# Side-chain chemistry at an antibody interface with ribosomal protein bL17

The site on large ribosomal subunit protein bL17 posed a problem of mixed chemistry. Nonpolar and charged side chains alternated along its strands, beside a tail rich in glutamate, so a binder had to cover greasy patches without stranding nearby charges away from water.

Target sequence: MRHGHGLRKLNRTSSHRLAMLQNMMNSLIEHEVIKTTVPKAKELRRVIEPMITLAKKPTVANKRLAFDRLRDRDSVVKLFGELGPRFAARPGGYTRILKMGFRVGDNAPMALVELVDRPEIKEEAAEQGAAE

Starting antibody Fv: VH: EVQLVQSGAEVKKPGASVKVSCKASGYTLATFLMHWVRQAPGQGLEWIGYILAKINDITYARKFQGRVTMTADTSTSTVYMELSSLRSEDTAVYYCARQEGLEGKYFAYWGQGTLVTVSS VL: DVQVTQSPSSLSASVGDRVTITCRSSQSVIDDDGINLFSWYLHKPGKAPQLLIYEASNRASGVPDRFSGSGSGTDFTLTISSLQPEDFATYYCQQNLLFRATFGQGTKVEIK

Predicted structure:
């Protein structure tokens, strides 16, 4: 390796990975579903779930921390205004990774990552609750 | 209330194309998978494919690859399925169905069905 | 693709009978969270299919408790404990692993 190029590549790789994760977090917040590779989906889950936990306490300090991580004001607005309240009673597990087979060309294992908040039918008690 | 309302019955000749619409209400169309399923007379249910409009993720069953196109217009909350090069075997009732969450992967809401008849 | 084989293709039964329908998938339909991506539908002519059972064993909202689903992995069973007049229909099982759904061939339940 040329001197200096290895060090620049390591720094660029670290910065490139952070930018990729930031873009994926912003996309997941905006769309609530994204398609990516299985390894990237697992990385995304590890970083987005603490962000949602953070959003349950809408303090100025927490909003500033979220912006430092996301660098997108619309994402912070949605995270604290909608997602935090939506998951307030949920202790964790805000995302799900759903395998989709393999991408043509490079055969990469693909997945959807979604924010959970559905399905409505998983509640089994709708008829039983009416029995009171 | 979630509702899926499909376009009316169609009669087509072999070789033509048909475009069936499915208008969704009571939810945000773009964020759910919309599947298409058909049933030919005397036959079972057959999956055609899905579209997830929010991220333009579209998948077709192998049997229909090359003949089916799915599109969405989120401004009108409508999904379309177009089937080309029609044959008499394509005579069927075509259903749209919403997948409930990405977790359970089941179809709780269905359109009323659209009869497509392919005859000379 | 995952193939699903359903049996029987038809059966005749009387009101009050216990009815059992089976499905086998060509591969396991369990996801990474241990959930069976397997469902059962009821279909009557002129109507849209109706969801009965999701995730192998959970009854959908409004489905009577005489309907039950069981099984895991590749082998699944729908049981109607006491057949009622409104239960004469065609029943379909479905897998939806990897978002590529496939249905069984159907079981037509007819009045004896």
């Amino acid at each position: 390796m040329r001197h200096g190029h290895g060090l620049r590549k390591l720094n660029r790789t670290s910065s490139h990975r952070l930018a990729m994760l930031q873009n994926m977090m912003n996309s997941l917040i905006e769309h609530e579903v994204i398609k990516t590779t299985v390894p990237k989906a697992k990385e995304l889950r590890r970083v987005i779930e603490p962000m949602i936990t953070l959003a349950k306490k809408p303090t100025v300090a927490n909003k500033r921390l979220a912006f430092d991580r996301l660098r997108d004001r619309d994402s912070v607005v949605k995270l604290f205004g909608e997602l935090g309240p939506r998951f307030a009673a949920r202790p964790g597990g805000y995302t799900r990774i759903l395998k989709m087979g393999f991408r043509v060309g490079d055969n990469a294992p693909m997945a959807l990552v979604e924010l959970v908040d559905r399905p409505e039918i998983k509640e089994e008690a709708a008829e039983q609750g009416a029995a009171e | 209330e979630v509702q899926l309302v499909q376009s009316g019955a169609e009669v087509k000749k072999p070789g033509a194309s048909v475009k069936v619409s499915c208008k969704a209400s009571g939810y945000t169309l773009a964020t759910f998978l919309m599947h298409w399923v058909r049933q030919a007379p005397g036959q079972g249910l057959e999956w055609i494919g899905y579209i997830l409009a929010k991220i333009n993720d579209i998948t077709y069953a192998r049997k229909f690859q090359g003949r089916v196109t799915m599109t969405a217009d989120t401004s009108t909350s409508t999904v379309y399925m177009e089937l080309s090069s029609l044959r008499s075997e394509d005579t069927a009732v075509y259903y749209c169905a919403r997948q409930e969450g990405l977790e359970g992967k089941y179809f709780a809401y269905w359109g009323q069905g659209t009869l497509v008849t392919v005859s000379s | 693709d995952v193939q699903v084989t359903q049996s029987p293709s038809s059966l005749s039964a009387s009101v009050g009978d216990r009815v059992t329908i089976t499905c086998r998938s060509s591969q396991s339909v369990i996801d990474d969270d241990g959930i069976n991506l397997f469902s059962w539908y009821l279909h009557k002519p002129g109507k849209a299919p109706q969801l009965l059972i999701y995730e192998a064993s959970n009854r959908a909202s409004g489905v009577p408790d005489r309907f039950s689903g069981s099984g895991s992995g590749t082998d699944f069973t729908l049981t109607i404990s006491s057949l009622q007049p409104e239960d004469f229909a065609t029943y379909y099982c479905q897998q939806n692993l990897l978002f590529r759904a496939t249905f069984g061939q159907g079981t037509k339940v007819e009045i004896k």

All structures and effects were computed, by comparing predicted interfaces, and none was measured. Residues were numbered sequentially along each chain. Each candidate was made from, and compared with, the best design so far, called the parent.

## The heavy-chain loops and the strand face

Heavy Leu102Gln, in CDR-H3, decreased predicted affinity. The leucine had rested against target Leu98, Leu112 and Glu114, whereas the candidate could not be placed reliably. A polar amide probably suited this largely nonpolar patch poorly, and leucine was retained.

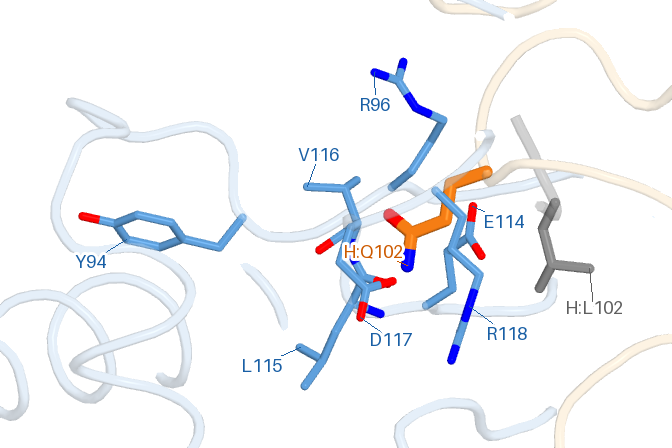
Heavy Leu102Gln is overlaid on the parent's pose near target Arg96, Glu114 and Val116, with the old side chain gray, the new one orange and target residues blue. Each close-up shows one of several predicted models, with close polar atoms joined by dashes; the discussion ignores those that don't recur across predictions.

Pairing heavy Tyr106Pro with light Ala60Glu lowered predicted affinity, and neither was kept. The CDR-H3 tyrosine had only grazed target Ile121, and the CDR-L2 alanine had made no stable contact. The candidate's binding geometry was uncertain. Proline may have distorted its loop, but its effect could not be separated from that of the added charge.

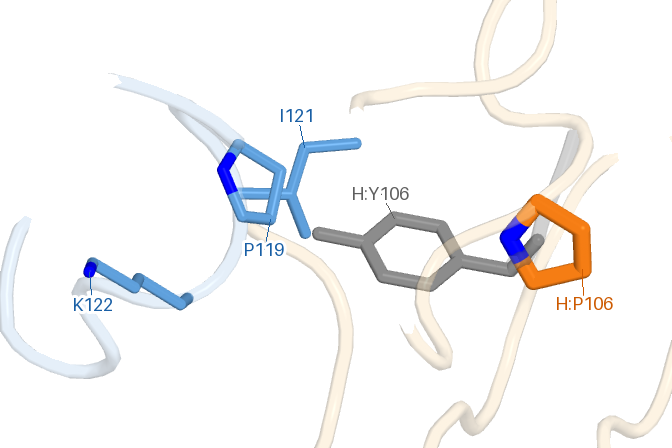
Heavy Tyr106Pro is overlaid on the parent's pose near target Pro119, Ile121 and Lys122.

With heavy Glu103Ser, predicted affinity increased, and the candidate became the parent. This CDR-H3 position exchanged a salt bridge to target Arg96 for a hydrogen bond while remaining packed against it. The binder shifted, bringing heavy Phe32 against target Glu120 and heavy Arg98 into a salt bridge with that glutamate. The smaller side chain may have allowed a better overall fit.

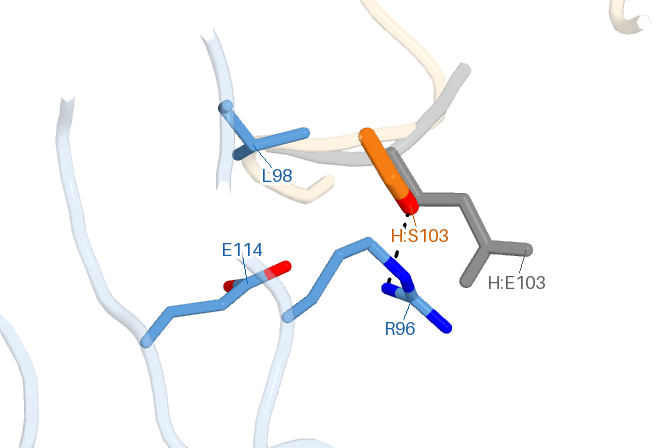
Heavy Glu103Ser is shown with target Arg96, Leu98 and Glu114, the earlier binder overlaid on the new pose.

Heavy Asp57Gln, in CDR-H2, raised predicted affinity and was carried forward. Aspartate had formed a salt bridge with target Lys35. In an adjusted pose, glutamine hydrogen-bonded to the lysine and lay against both it and target Met100. Its extra length apparently let one residue serve a charged and a nonpolar neighbor.

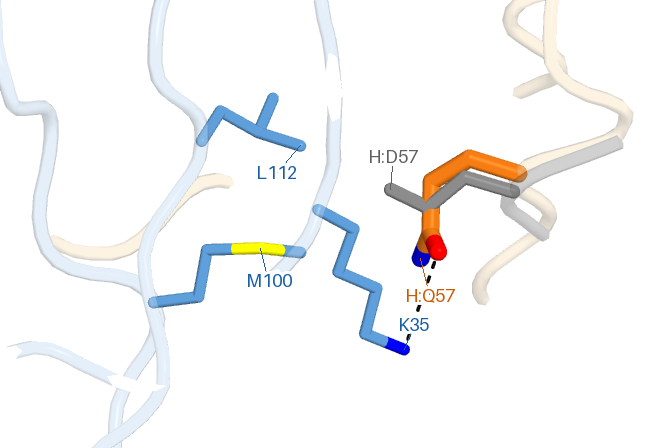
Heavy Asp57Gln is shown beside target Lys35, Met100 and Leu112.

## CDR-H1 and the start of the tail

Heavy Tyr27Trp brought a decrease in predicted affinity and was dropped. Tryptophan packed against target Ile121, which tyrosine had merely brushed, and the altered pose set heavy Leu52 against target Leu112. These added contacts did not explain the decrease.

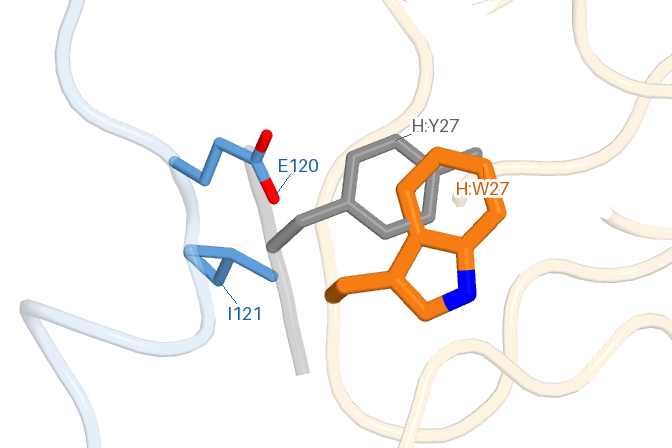
Heavy Tyr27Trp appears with target Glu120 and Ile121.

After heavy Thr31Asp, predicted affinity increased, giving a new parent. The backbone hydrogen bond from this position to target Arg118 disappeared, and aspartate found no steady partner. As the binder moved, however, heavy Lys54 gained a hydrogen bond to the backbone of target His31, so the benefit may have been indirect.

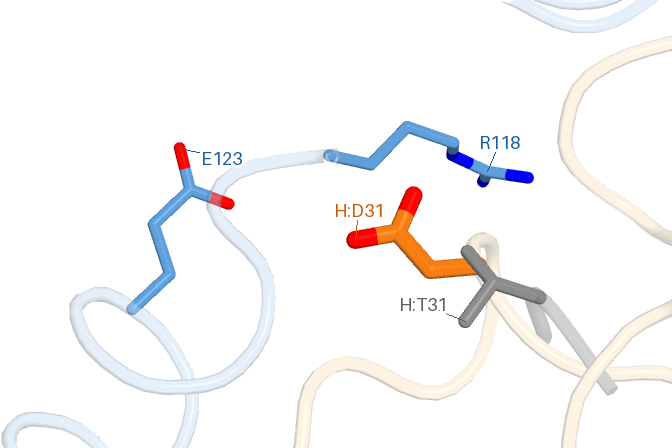
Heavy Thr31Asp appears with target Arg118 and Glu123.

## CDR-L3 on the strand face

Together, light Leu98Ile and Phe99Trp decreased predicted affinity sharply and were discarded. The leucine had covered target Lys99, Met100 and Gly101, but isoleucine held none of these contacts. Tryptophan preserved the phenylalanine's packing with target Leu98, Met100 and Leu112, and hydrogen-bonded to the backbone of target Lys99 instead of packing against that residue. The pose changed, and heavy Arg98 gained a salt bridge to target Glu120. The patch seemed sensitive to shape, although neither substitution was tested alone.

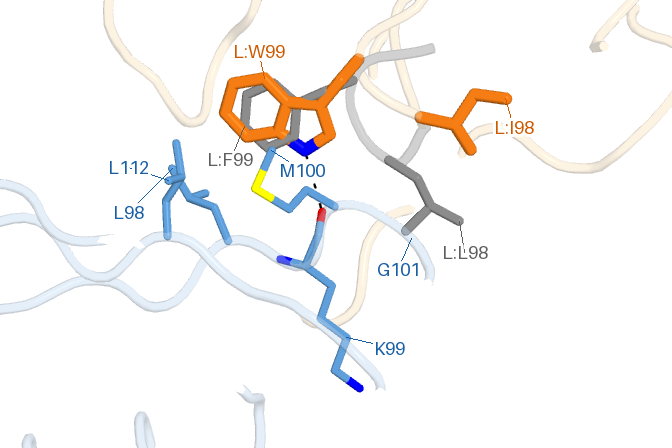
Light Leu98Ile and Phe99Trp are shown against target Leu98, Lys99, Met100, Gly101 and Leu112.

## The heavy chain around the acidic tail

Heavy Phe32His left predicted affinity essentially unchanged, so the parent stood. The pose shifted, and a glancing contact with target Glu124 gave way to an equally faint one with Glu120. Neither ring appeared to contribute much directly.

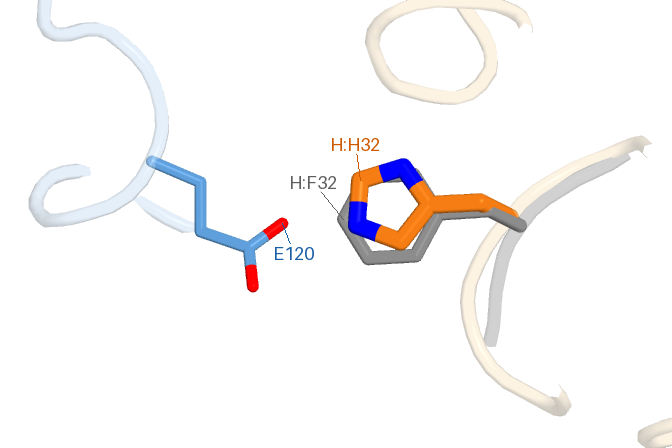
Heavy Phe32His is shown near target Glu120, the earlier binder overlaid on the new pose.

The CDR-H3 charge reversal heavy Glu100Lys increased predicted affinity and was adopted. Glutamate had lacked a stable contact, whereas lysine lay against target Glu124. Heavy Phe32 also settled onto target Ile121, while heavy Leu102 left target Leu98. A positive charge probably complemented the acidic tail, where a negative one had risked repulsion.

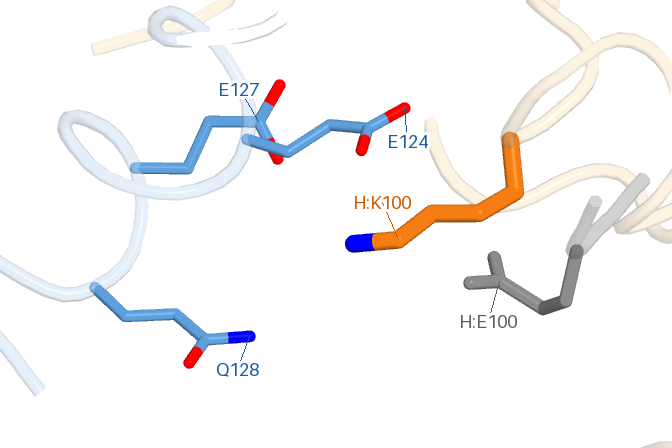
Heavy Glu100Lys is shown beside target Glu124, Glu127 and Gln128.

Combining heavy Tyr27Thr and Asp31Tyr made no appreciable difference to predicted affinity, and the pair was not kept. Threonine hydrogen-bonded to target Glu124 from a previously unengaged position. Where aspartate had skimmed target Arg118 and Glu120, tyrosine spread across target His31, Glu32, Val33 and Arg118 and hydrogen-bonded to the His31 backbone. Heavy Leu102 also regained target Leu98. Why these contacts brought no net gain was unclear.

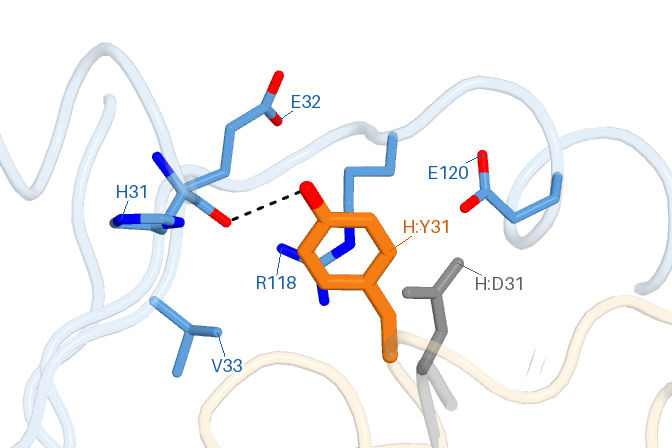
Heavy Asp31Tyr appears with target His31, Glu32, Val33, Arg118 and Glu120.

With heavy Phe32Tyr, predicted affinity stayed about level, and phenylalanine remained. Tyrosine lost the packing against target Ile121 and formed nothing lasting in its place, which suggested that this contact was dispensable.

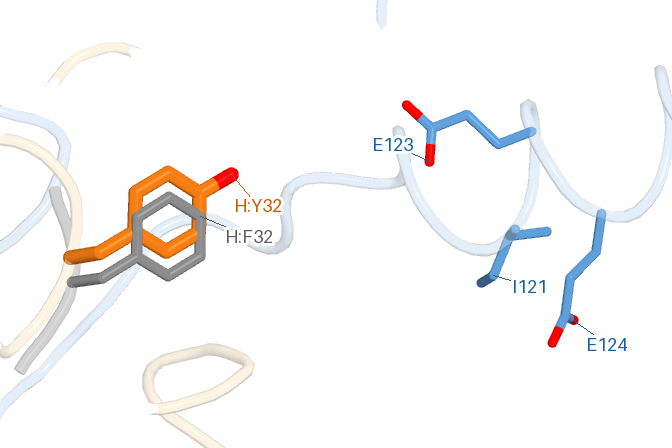
Heavy Phe32Tyr appears with target Ile121, Glu123 and Glu124.

## Contacts around target Lys99 and Met100

Heavy Phe32Ile with heavy Gln57Trp produced a large decrease in predicted affinity, and both were rejected. Isoleucine did not maintain the contact with target Ile121. Tryptophan still lay against target Lys35 and Met100 but lacked glutamine's hydrogen bond to the lysine. In the shifted pose, heavy Tyr27 reached target Ile121, and heavy Arg98 lost a salt bridge to target Glu124. The missing polar interactions offered a plausible cause, though neither substitution could be singled out.

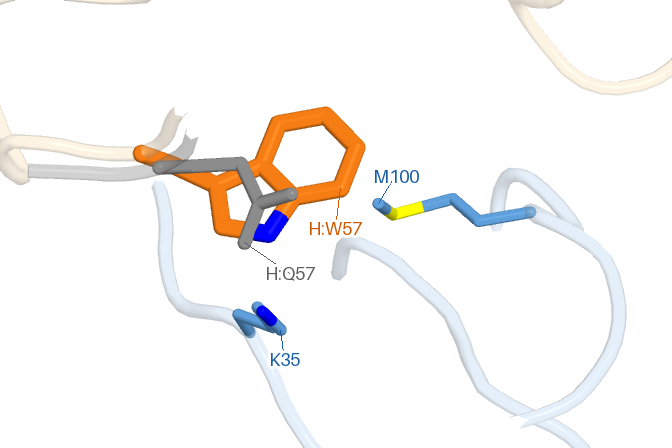
Heavy Gln57Trp is shown beside target Lys35 and Met100.

Heavy Lys105Ala, in CDR-H3, decreased predicted affinity steeply, so lysine stayed. It had touched target Leu98 and Lys99 only lightly, and alanine made no steady contact. Yet the binder moved, separating heavy Phe32 from target Ile121, heavy Arg98 from target Glu124, and light Phe99 from target Lys99. The lysine may have supported the loop arrangement on which those contacts depended.

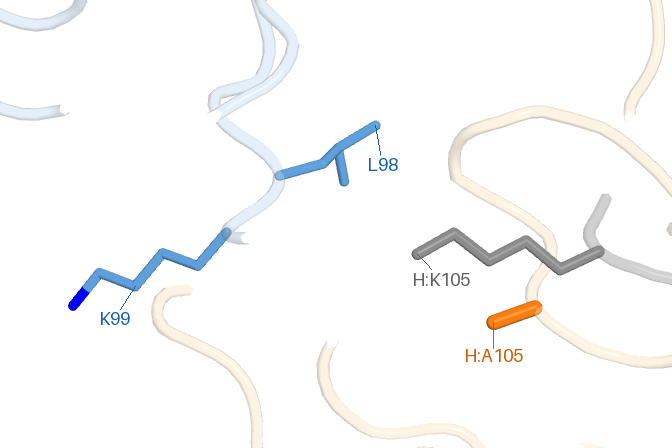
Heavy Lys105Ala is shown beside target Leu98 and Lys99.

When heavy Lys54Thr was joined with light Phe99Met, predicted affinity fell greatly, and the parent was retained. Threonine kept contact with target His31 but lost Val33. Methionine held only target Met100, giving up Leu98, Lys99 and Leu112. In the new pose, heavy Leu102 gained target Leu98 and Leu112, but heavy Phe32 and Arg98 lost their respective contacts with target Ile121 and Glu124. A flexible chain may have replaced the broad ring poorly, although the shorter threonine could also have contributed.

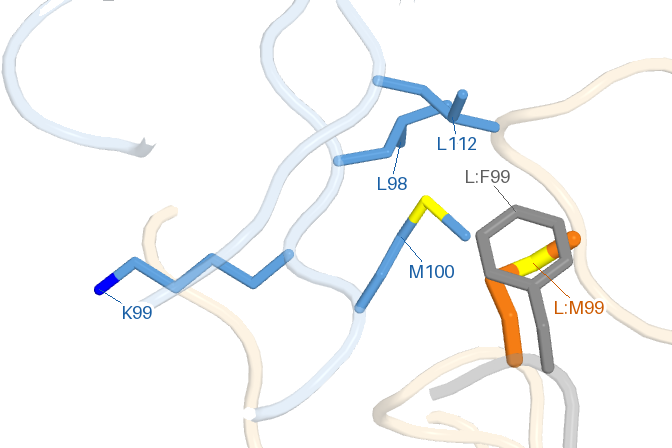
Light Phe99Met appears with target Leu98, Lys99, Met100 and Leu112.

## The light-chain rim

Light Asp33Tyr and Leu97Tyr together increased predicted affinity, and both entered the parent. In CDR-L1, where aspartate had no stable partner, Tyr33 lay against target Arg96 and hydrogen-bonded to the backbone of target Ile97. Light position 97 made no steady contact before or after. Heavy Ser103 added packing with target Leu98 and a hydrogen bond to target Glu114, and heavy Tyr109 met target Glu124. An aromatic ring suits arginine's flat guanidinium group, but an indirect contribution from light Tyr97 could not be excluded.

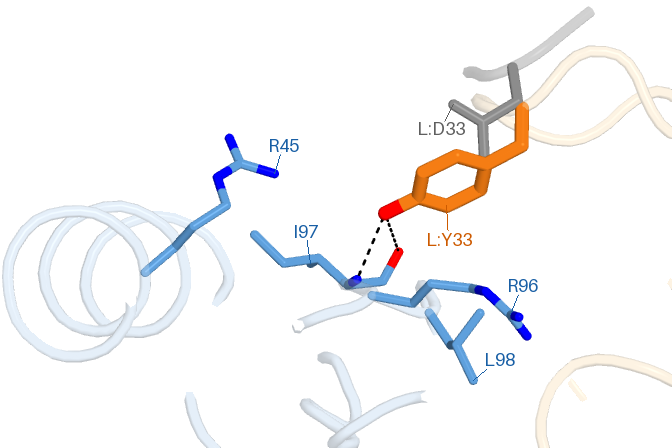
Light Asp33Tyr is shown with target Arg45, Arg96, Ile97 and Leu98.

Light Ser61Arg, in CDR-L2, had little effect on predicted affinity and was not adopted. Serine had just reached target Gln128, whereas arginine packed against it and hydrogen-bonded to its backbone. Contacts so near the end of the target chain may have offered little stabilization.

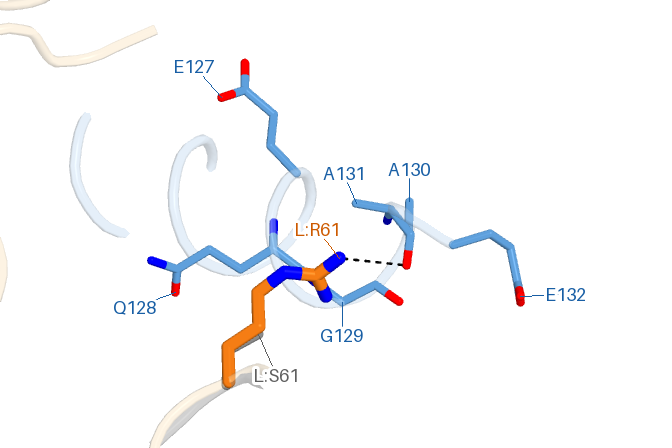
Light Ser61Arg is shown near target residues Glu127 through Glu132.

## The assembled interface

The best design carried heavy Thr31Asp, Asp57Gln, Glu100Lys and Glu103Ser with light Asp33Tyr and Leu97Tyr. Its predicted affinity was far above that of the start, and its interface was modelled with confidence.

Final sequence: VH: EVQLVQSGAEVKKPGASVKVSCKASGYTLADFLMHWVRQAPGQGLEWIGYILAKINQITYARKFQGRVTMTADTSTSTVYMELSSLRSEDTAVYYCARQKGLSGKYFAYWGQGTLVTVSS VL: DVQVTQSPSSLSASVGDRVTITCRSSQSVIDDYGINLFSWYLHKPGKAPQLLIYEASNRASGVPDRFSGSGSGTDFTLTISSLQPEDFATYYCQQNYLFRATFGQGTKVEIK

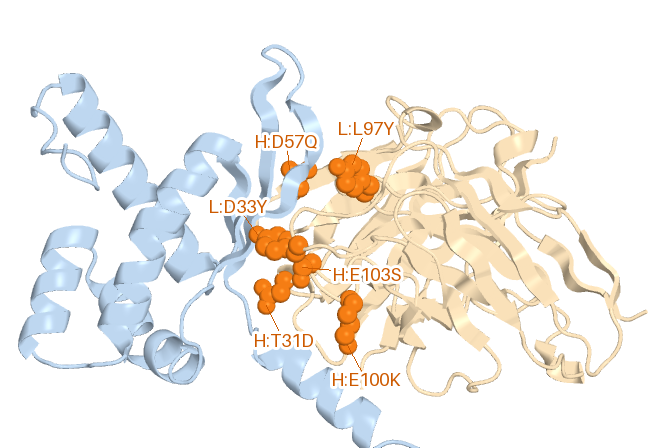
The whole final complex is shown with the target pale blue, the binder pale orange and side chains that differ from the start as orange spheres.

On the strand face, the predictions favored nonpolar side chains of particular shape: light Leu98 and Phe99 over the patch around target Met100, and heavy Leu102 against target Val33 and Glu114. Around them, neutral hydrogen-bonding residues were preferred to acids at heavy positions 57 and 103, even at the cost of salt bridges. Heavy Gln57 engaged target Lys35, and heavy Ser103 ended beside target Glu114. Light Tyr33, favored as part of a pair, covered target Arg96, while light Asp32 retained its salt bridge to target Lys99.

At the acidic tail, the predictions favored positive charge, with heavy Arg98 and Lys100 both pairing with target Glu124. Heavy Asp31 ultimately bridged to target Arg118, though it lay close to the like charge of target Glu120. Heavy position 32 tolerated histidine and tyrosine.

The predictions disfavored glutamine at heavy 102, tryptophan at heavy 27 and truncation of heavy Lys105, along with the paired substitutions that altered light Phe99 or heavy Gln57. Extra contacts alone were an unreliable guide, and each of the largest predicted losses came with a shifted pose and the loss of existing interactions.